# Side-chain changes in a minibinder against archaeal adenylate kinase

The target is an archaeal adenylate kinase.

Target sequence: MRAVVTGVPGVGKTTVMNIVAERSGYRIVNFGDLMLEIARERGLVSHRDEIRRLPMEVQRALQMEAGERIGKMADVLVDTHMTIKTPFGYLPGLPEWVLKAISPGLLIIIEASPEEILARRVRDSTRMREAEELRSIEEHQMVNRMAAFAYAALTGAFVLMVENREGRPEEAAERILEVLGYGGD

Starting binder: ELLTKKEVKEIAKKMAEFGYFDYINPDDPNLTEDDVFFKAQFAYQNYPGDDEATEEMEDFLESL

All structures and effects on binding are computed, and none has been tested by experiment.

## Mutant 1: Y20F, Y44I and E62K

In the starting binder, our first incumbent, Y20 lies against target R52, Y44 against target H81 and I84, and E62 against target K85. After Y20F, Y44I and E62K, the modeled interface is about as stable as before, so the incumbent stays.

Each replacement keeps its predecessor's partners, suggesting that neither tyrosine hydroxyl is essential. Binder K62 brings a positive charge near target R121, and binder N46 loses a hydrogen bond to target R48, with no evident net cost.

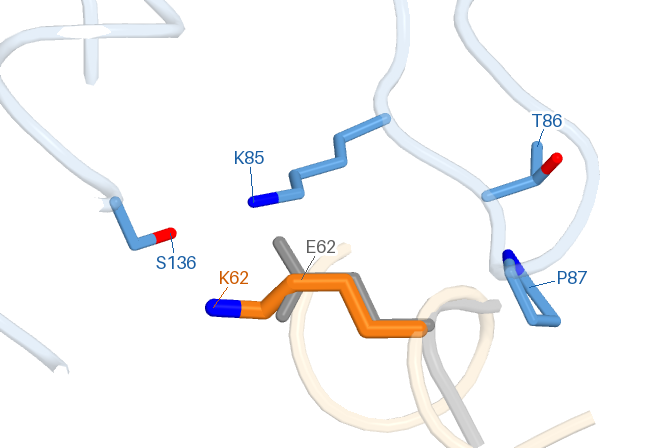
E62K beside target K85, T86 and P87, with the old side chain gray, the new one orange and target residues blue. Dashes in these pictures mark polar contacts in a single prediction; the description keeps to bonds found in a majority of the models.

## Mutant 2: F37I, F38L and E58V

Here F37I, F38L and E58V are examined. On binder helix 2, F37 contacts target F88 and L91, while F38 rests on target M56, Q59, R60 and Q63. On helix 3, E58 touches target P9 and hydrogen-bonds to target H140. Predicted binding is greatly diminished, and the mutant is set aside.

It has no reliable placement on the target. Replacing broad rings with smaller, branched side chains probably weakens packing, although this mutant cannot separate the three changes.

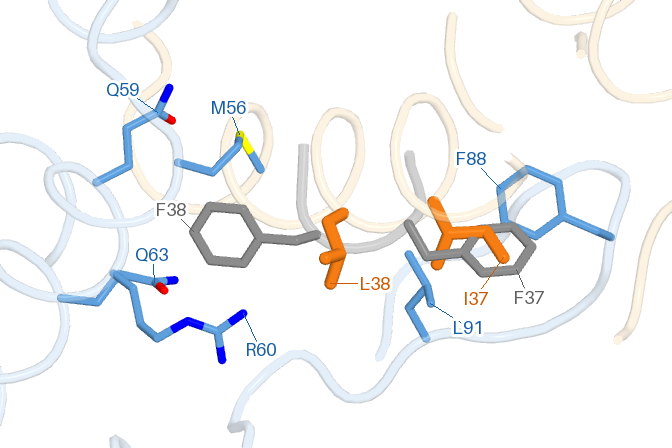
F37I and F38L among target M56, Q59, R60, Q63, F88 and L91.

## Mutant 3: Y23Q and F42H

Binder loop residue Y23 leans on target R52 and R53, hydrogen-bonding to the former's backbone. F42, on helix 2, sits among target M35, I51, Q59 and Q63. Once Y23Q and F42H are in the sequence, affinity is expected to be lower, and neither is kept.

The bound arrangement is uncertain. Histidine, smaller and more polar than phenylalanine, may be a poor partner for the target's methionine and isoleucine.

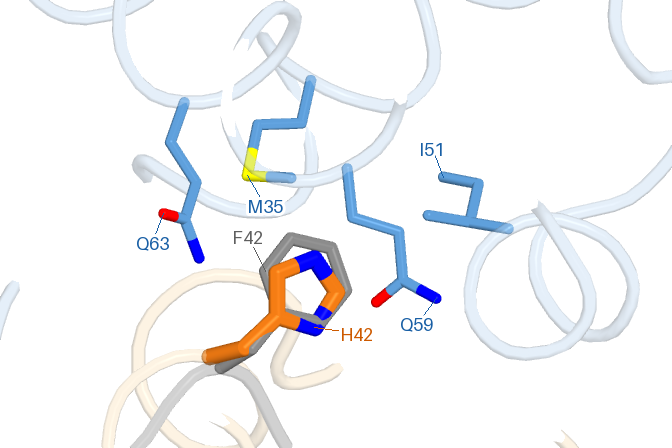
F42H with target M35, I51, Q59 and Q63.

## Mutant 4: Y23E, F38L and Q45I

Binder Y23 adjoins target R52 and R53, and F38 covers the target helix around Q59. Q45, on binder helix 2, touches target F31 and M35 and hydrogen-bonds to target Q63 and, backbone to backbone, G32. Relative to the incumbent, Y23E, F38L and Q45I make a much poorer predicted binder and are dropped.

New contacts cannot be assigned reliably. Isoleucine cannot supply glutamine's side-chain hydrogen bond, but the recurring F38L is also a suspect.

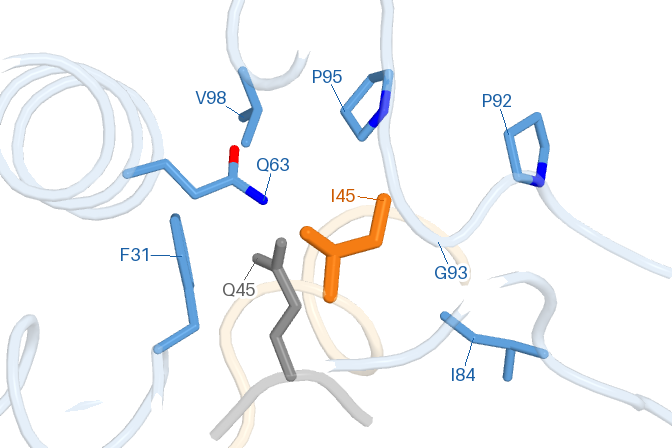
Q45I near target F31, Q63, I84 and P95.

## Mutant 5: F38L and L64Y

F38L, at the ring facing target M56 and its neighbors, now accompanies L64Y at the binder's last residue, which touches target P87. Predicted affinity after these changes is sharply reduced, and the incumbent stands.

No dependable complex emerges. Since F38L has now fared badly with three different sets of companions, it is the likelier cause.

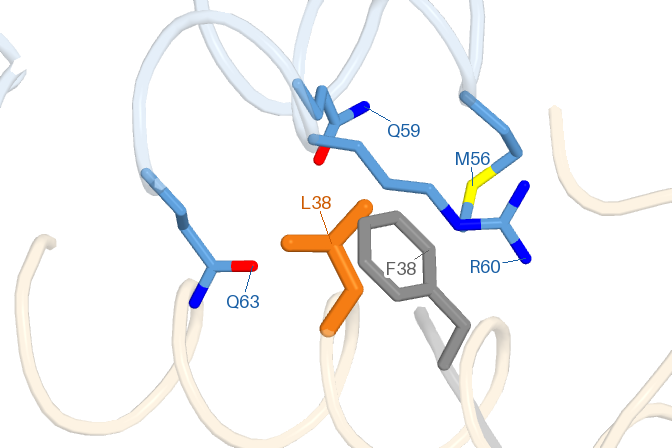
F38L facing target M56, Q59, R60 and Q63.

## Mutant 6: F38L

F38L alone removes the binder ring spanning target M56, Q59, R60 and Q63. It is predicted to be a major setback and is rejected.

This single change leaves the binder without a convincing docked position, so it could account for the losses in mutants 2, 4 and 5. Hydrophobicity is apparently insufficient: a flat ring probably covers these long target side chains better than leucine can.

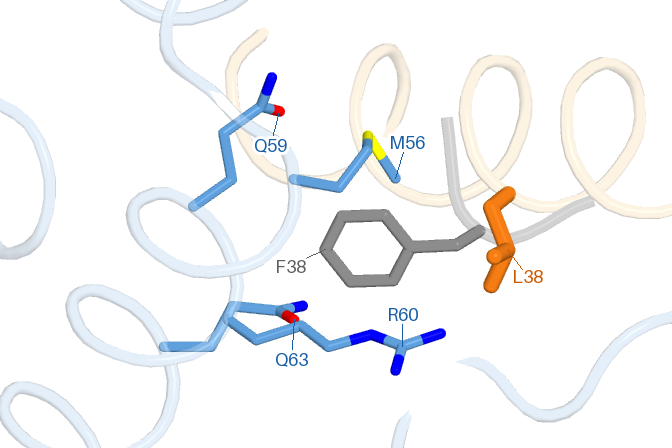
F38L against target M56, Q59, R60 and Q63.

## Mutant 7: F42H and E52V

Binder F42 nestles against target M35 and I51, whereas E52, on helix 3, only grazes target V122. The interface after F42H and E52V is predicted to be far less stable, so both are discarded.

The binding geometry is unresolved. Because E52 contributes little contact and mutant 3 also carries F42H, the polar histidine is the more plausible culprit, though it is never tested alone.

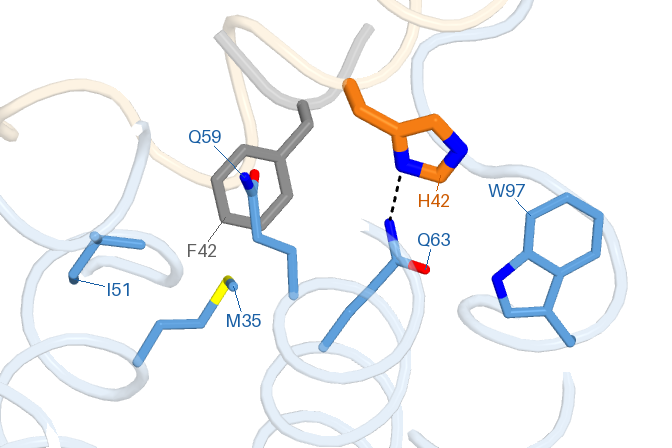
F42H amid target M35, I51, Q59, Q63 and W97.

## Mutant 8: Q41N

Here we examine Q41N on binder helix 2. The glutamine contacts target I84 and P95 and hydrogen-bonds to target Q63 and the G93 backbone. Predicted binding is greatly enhanced, and this mutant becomes the incumbent.

N41 retains those hydrogen bonds and also reaches the backbone of target P92. Being one methylene shorter, it probably seats its amide more comfortably against this backbone. Contacts also shift in the binder's loop, where D22 moves its salt bridge from target R53 to R52.

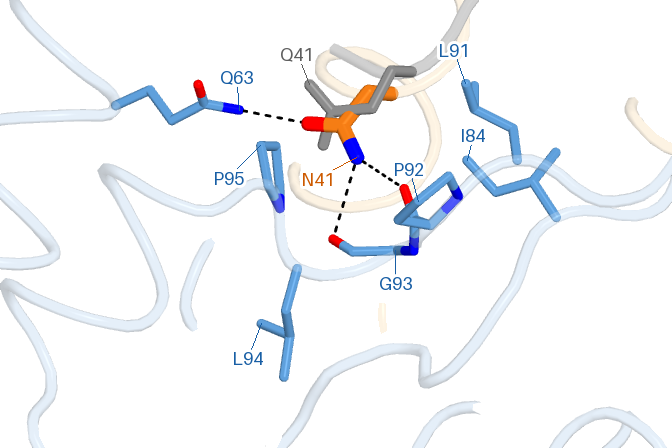
Q41N beside target Q63, P92, G93 and P95.

## Mutant 9: L2Y and D51H

In the new incumbent, L2 touches target F88, while D51, on helix 3, lies against target P9 and hydrogen-bonds to the backbone of target G10. With L2Y and D51H in place, affinity is expected to be much lower, and neither is retained.

The mutant cannot be positioned with confidence. Target G10 belongs to the phosphate-binding loop, whose backbone amides suit anions, so losing aspartate may be costly.

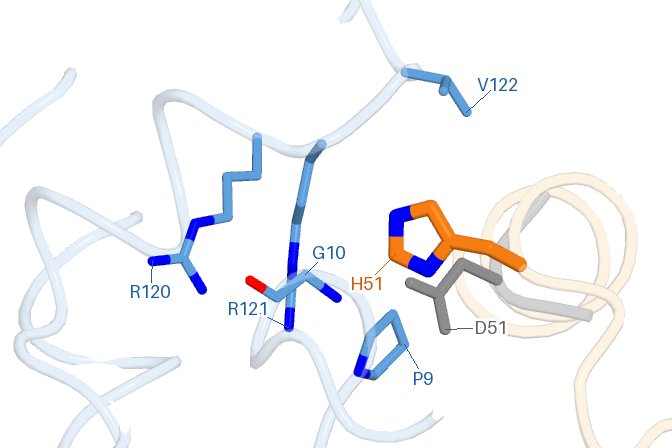
D51H, overlaid on the earlier design's pose, near target P9, G10 and R120.

## Mutant 10: L2F and D51K

L2F and D51K revisit the binder leucine beside target F88 and the aspartate beside target P9 and G10. Compared with the incumbent, the result is a far poorer binder in the prediction and is set aside.

F2 finds no lasting partner, and K51 leaves target P9 and G10 to hydrogen-bond with the backbone of target R120. This fits a preference for aspartate, but both mutants also replace L2, so either position could be responsible.

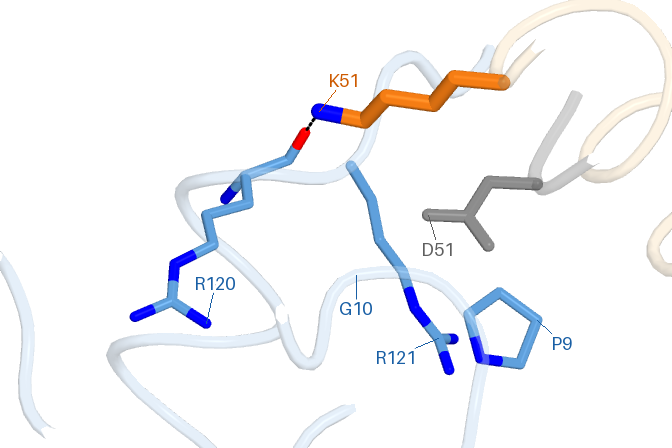
D51K with target P9, G10, R120 and R121.

## Mutant 11: Y20Q and F42N

Binder Y20 now only brushes target R52, while F42 remains against target M35, I51 and Q59. Computed affinity after Y20Q and F42N is severely reduced, leaving the incumbent in place.

There is no trustworthy arrangement to inspect. As with histidine, a smaller polar residue at binder position 42 probably leaves the nonpolar patch poorly covered.

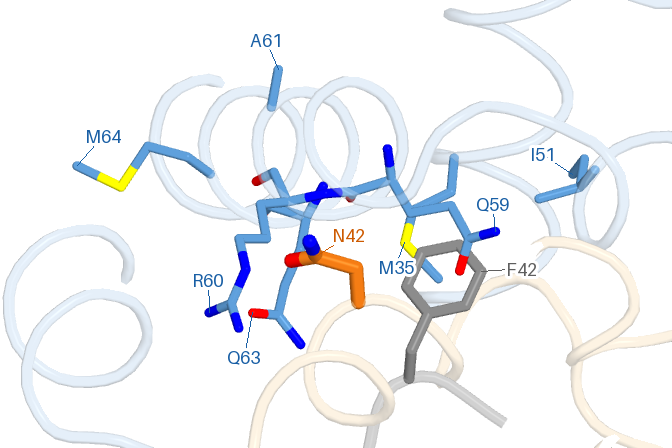
F42N, superimposed on the earlier design's pose, among target M35, I51, Q59 and Q63.

## Mutant 12: Y23F, F38M and Y44F

Binder Y23 hydrogen-bonds to target R53, F38 contacts target M56, Q59 and R60, and Y44 meets target H81 and I84. Together, Y23F, F38M and Y44F are a large predicted setback and are not adopted.

The model offers no secure contacts. Both tyrosines lose only a hydroxyl, whereas F38 loses its ring. Given mutant 6, the flexible methionine is the leading suspect.

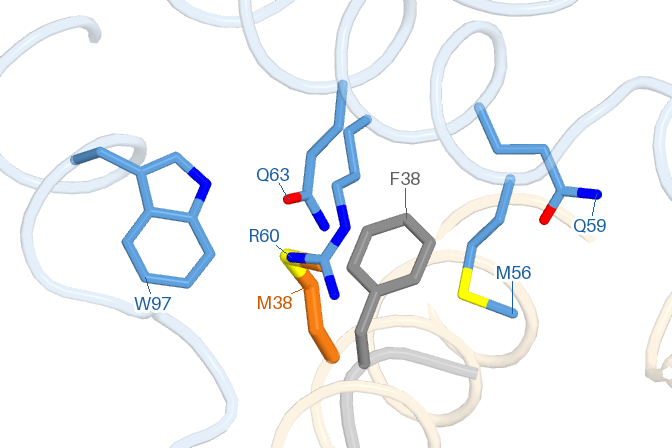
F38M, placed on the earlier design's pose, beside target M56, Q59 and R60.

## Mutant 13: G19K, Y23G and E62M

Binder G19 hydrogen-bonds through its backbone to target R52, Y23 lies along target R52 and R53, and E62 forms a salt bridge with target K85. After G19K, Y23G and E62M, the modeled interface is more stable, and all three pass into the incumbent.

K19 keeps the backbone bond. G23 makes little contact, but binder D22 now pairs with both target arginines, and binder K39 hydrogen-bonds to target Q59. M62 trades the salt bridge for packing along target K85, T86 and P87. Either region may supply the gain, and the Y23 ring appears dispensable here.

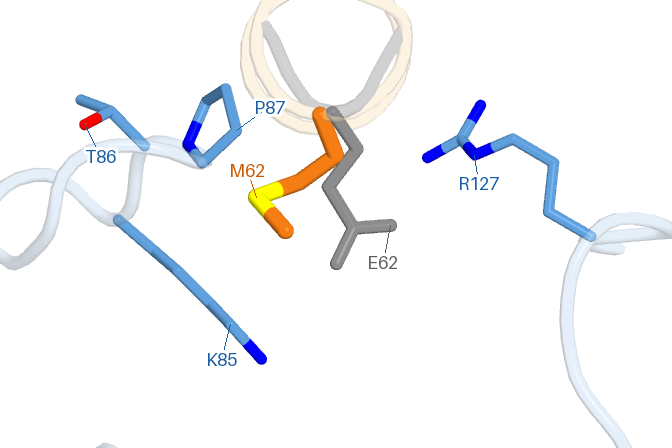
E62M alongside target K85, T86 and P87.

## Mutant 14: E55D and E56D

Here E55D and E56D shorten neighboring acids on binder helix 3. E55 touches target P9, R121 and R123, and E56 touches target R123. Predicted binding is essentially unaffected, so the incumbent remains.

D55 reaches only target P9, and D56 has no persistent contact. The glutamates' contacts with the arginines therefore seem to contribute little.

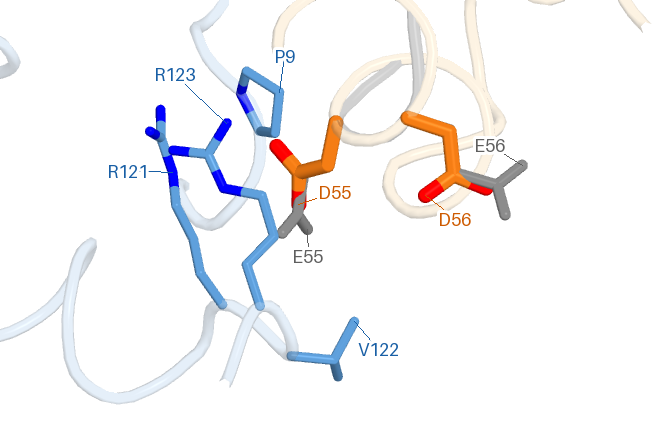
E55D and E56D near target P9, R121 and R123.

## Mutant 15: N46L and E55L

N46, late in binder helix 2, hydrogen-bonds to target R48, while binder E55 lies against target P9, R121 and R123. Once N46L and E55L are introduced, affinity is expected to be higher, and both are carried forward.

L46 keeps its backbone bond to target R48 and adds packing against target M35, I51 and R52, plausibly extending the nonpolar cluster around binder F42. L55 contacts target P9 and R121, and binder Y47 gains a hydrogen bond to target R52. Neither leucine can be credited separately.

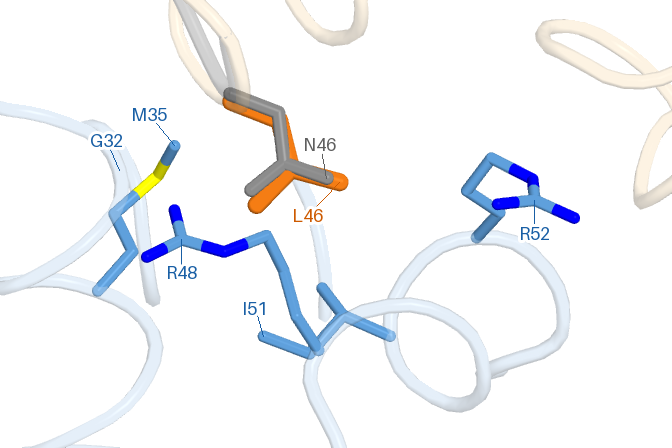
N46L among target M35, R48, I51 and R52.

## Mutant 16: D34E and P48E

D34, on binder helix 2, forms a salt bridge with target R60. Binder loop residue P48 touches target N30, D79 and T80, and its backbone hydrogen-bonds to target H81. Relative to the incumbent, D34E and P48E make a better predicted binder, which takes its place.

E34 preserves the salt bridge. E48 pairs with target K13 and makes a backbone hydrogen bond to target N30, despite approaching the like charge of target D79. Binder N41 exchanges its bonds to target Q63 and P92 for bonding to target H81. Longer reach, the new charge pair or a freer backbone could each help.

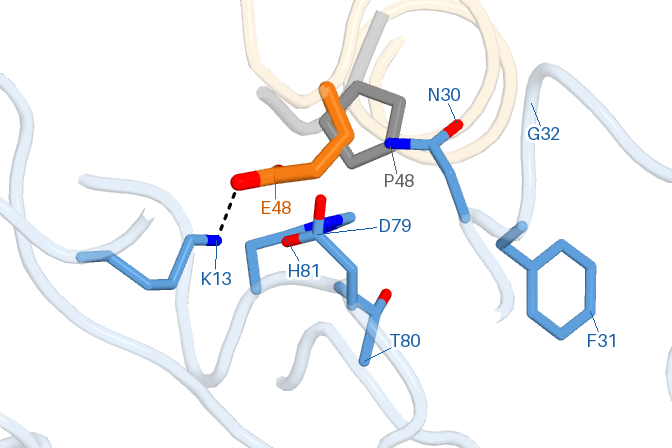
P48E with target K13, N30, D79 and T80.

## Mutant 17: Y44F and E48A

Y44F removes the hydroxyl from the binder ring beside target H81 and I84, and E48A removes the carboxylate paired with target K13. In predicted binding, the combination is likely a wash, and the incumbent is kept.

F44 preserves the packing, A48 keeps the backbone bond to target N30, and binder N41 returns to its earlier partners. The salt bridge thus seems dispensable, perhaps because repulsion from target D79 offsets it.

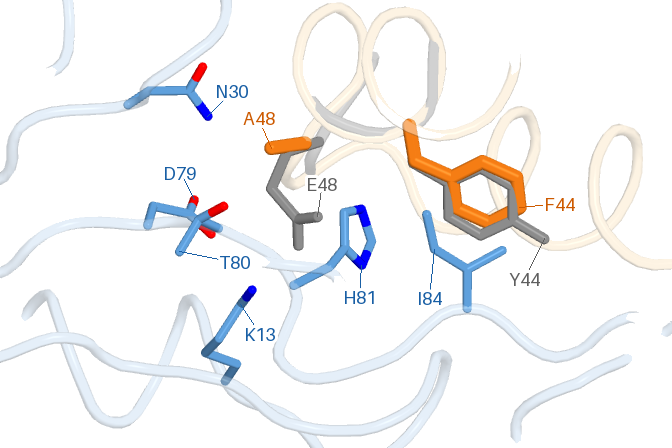
E48A and Y44F near target K13, N30, D79, H81 and I84.

## The final design and what the target favors

The best design is mutant 16, carrying G19K, Y23G, D34E, Q41N, N46L, P48E, E55L and E62M. Its interface is modeled with confidence, and it is predicted to bind far better than the start.

Final sequence: ELLTKKEVKEIAKKMAEFKYFDGINPDDPNLTEEDVFFKANFAYQLYEGDDEATLEMEDFLMSL

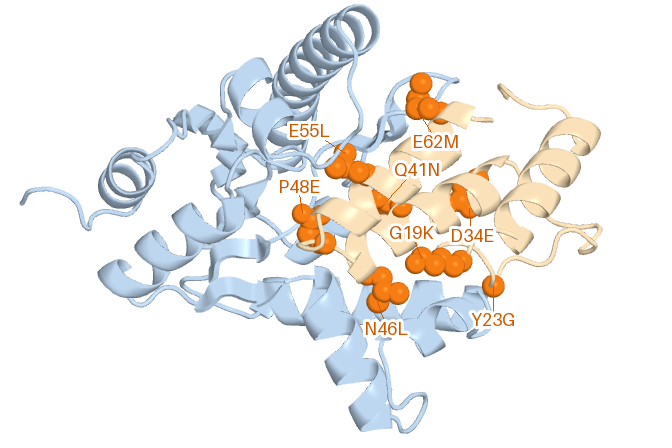
The final complex, with the target pale blue, the binder pale orange and side chains that differ from the start as orange spheres.

The predictions favor an interface built on binder helix 2. The clearest preferences, each isolated by a single change, are phenylalanine at 38, across target M56, Q59 and R60, and the short amide of asparagine at 41, near the backbone of target G93. Combined changes support phenylalanine at 42 and leucine at 46, near target M35 and I51. Binder F37 and Q45 remain in contact, but their individual importance is unresolved.

Around this core, the favored designs keep binder L2, hold D51 against target P9 and G10, and present D22 and E34 to target arginines. They also place nonpolar side chains at binder position 55, beside target P9, and 62, along target K85 to P87. Binder position 44 appears to accept tyrosine, phenylalanine or isoleucine, and 48 either glutamate or alanine.

The predictions argue against aliphatic replacements for binder F38, smaller polar residues in place of F42, and replacing D51 with histidine or lysine while making position 2 aromatic. Overall, they favor aromatic coverage and well-placed hydrogen bonds more consistently than additional salt bridges.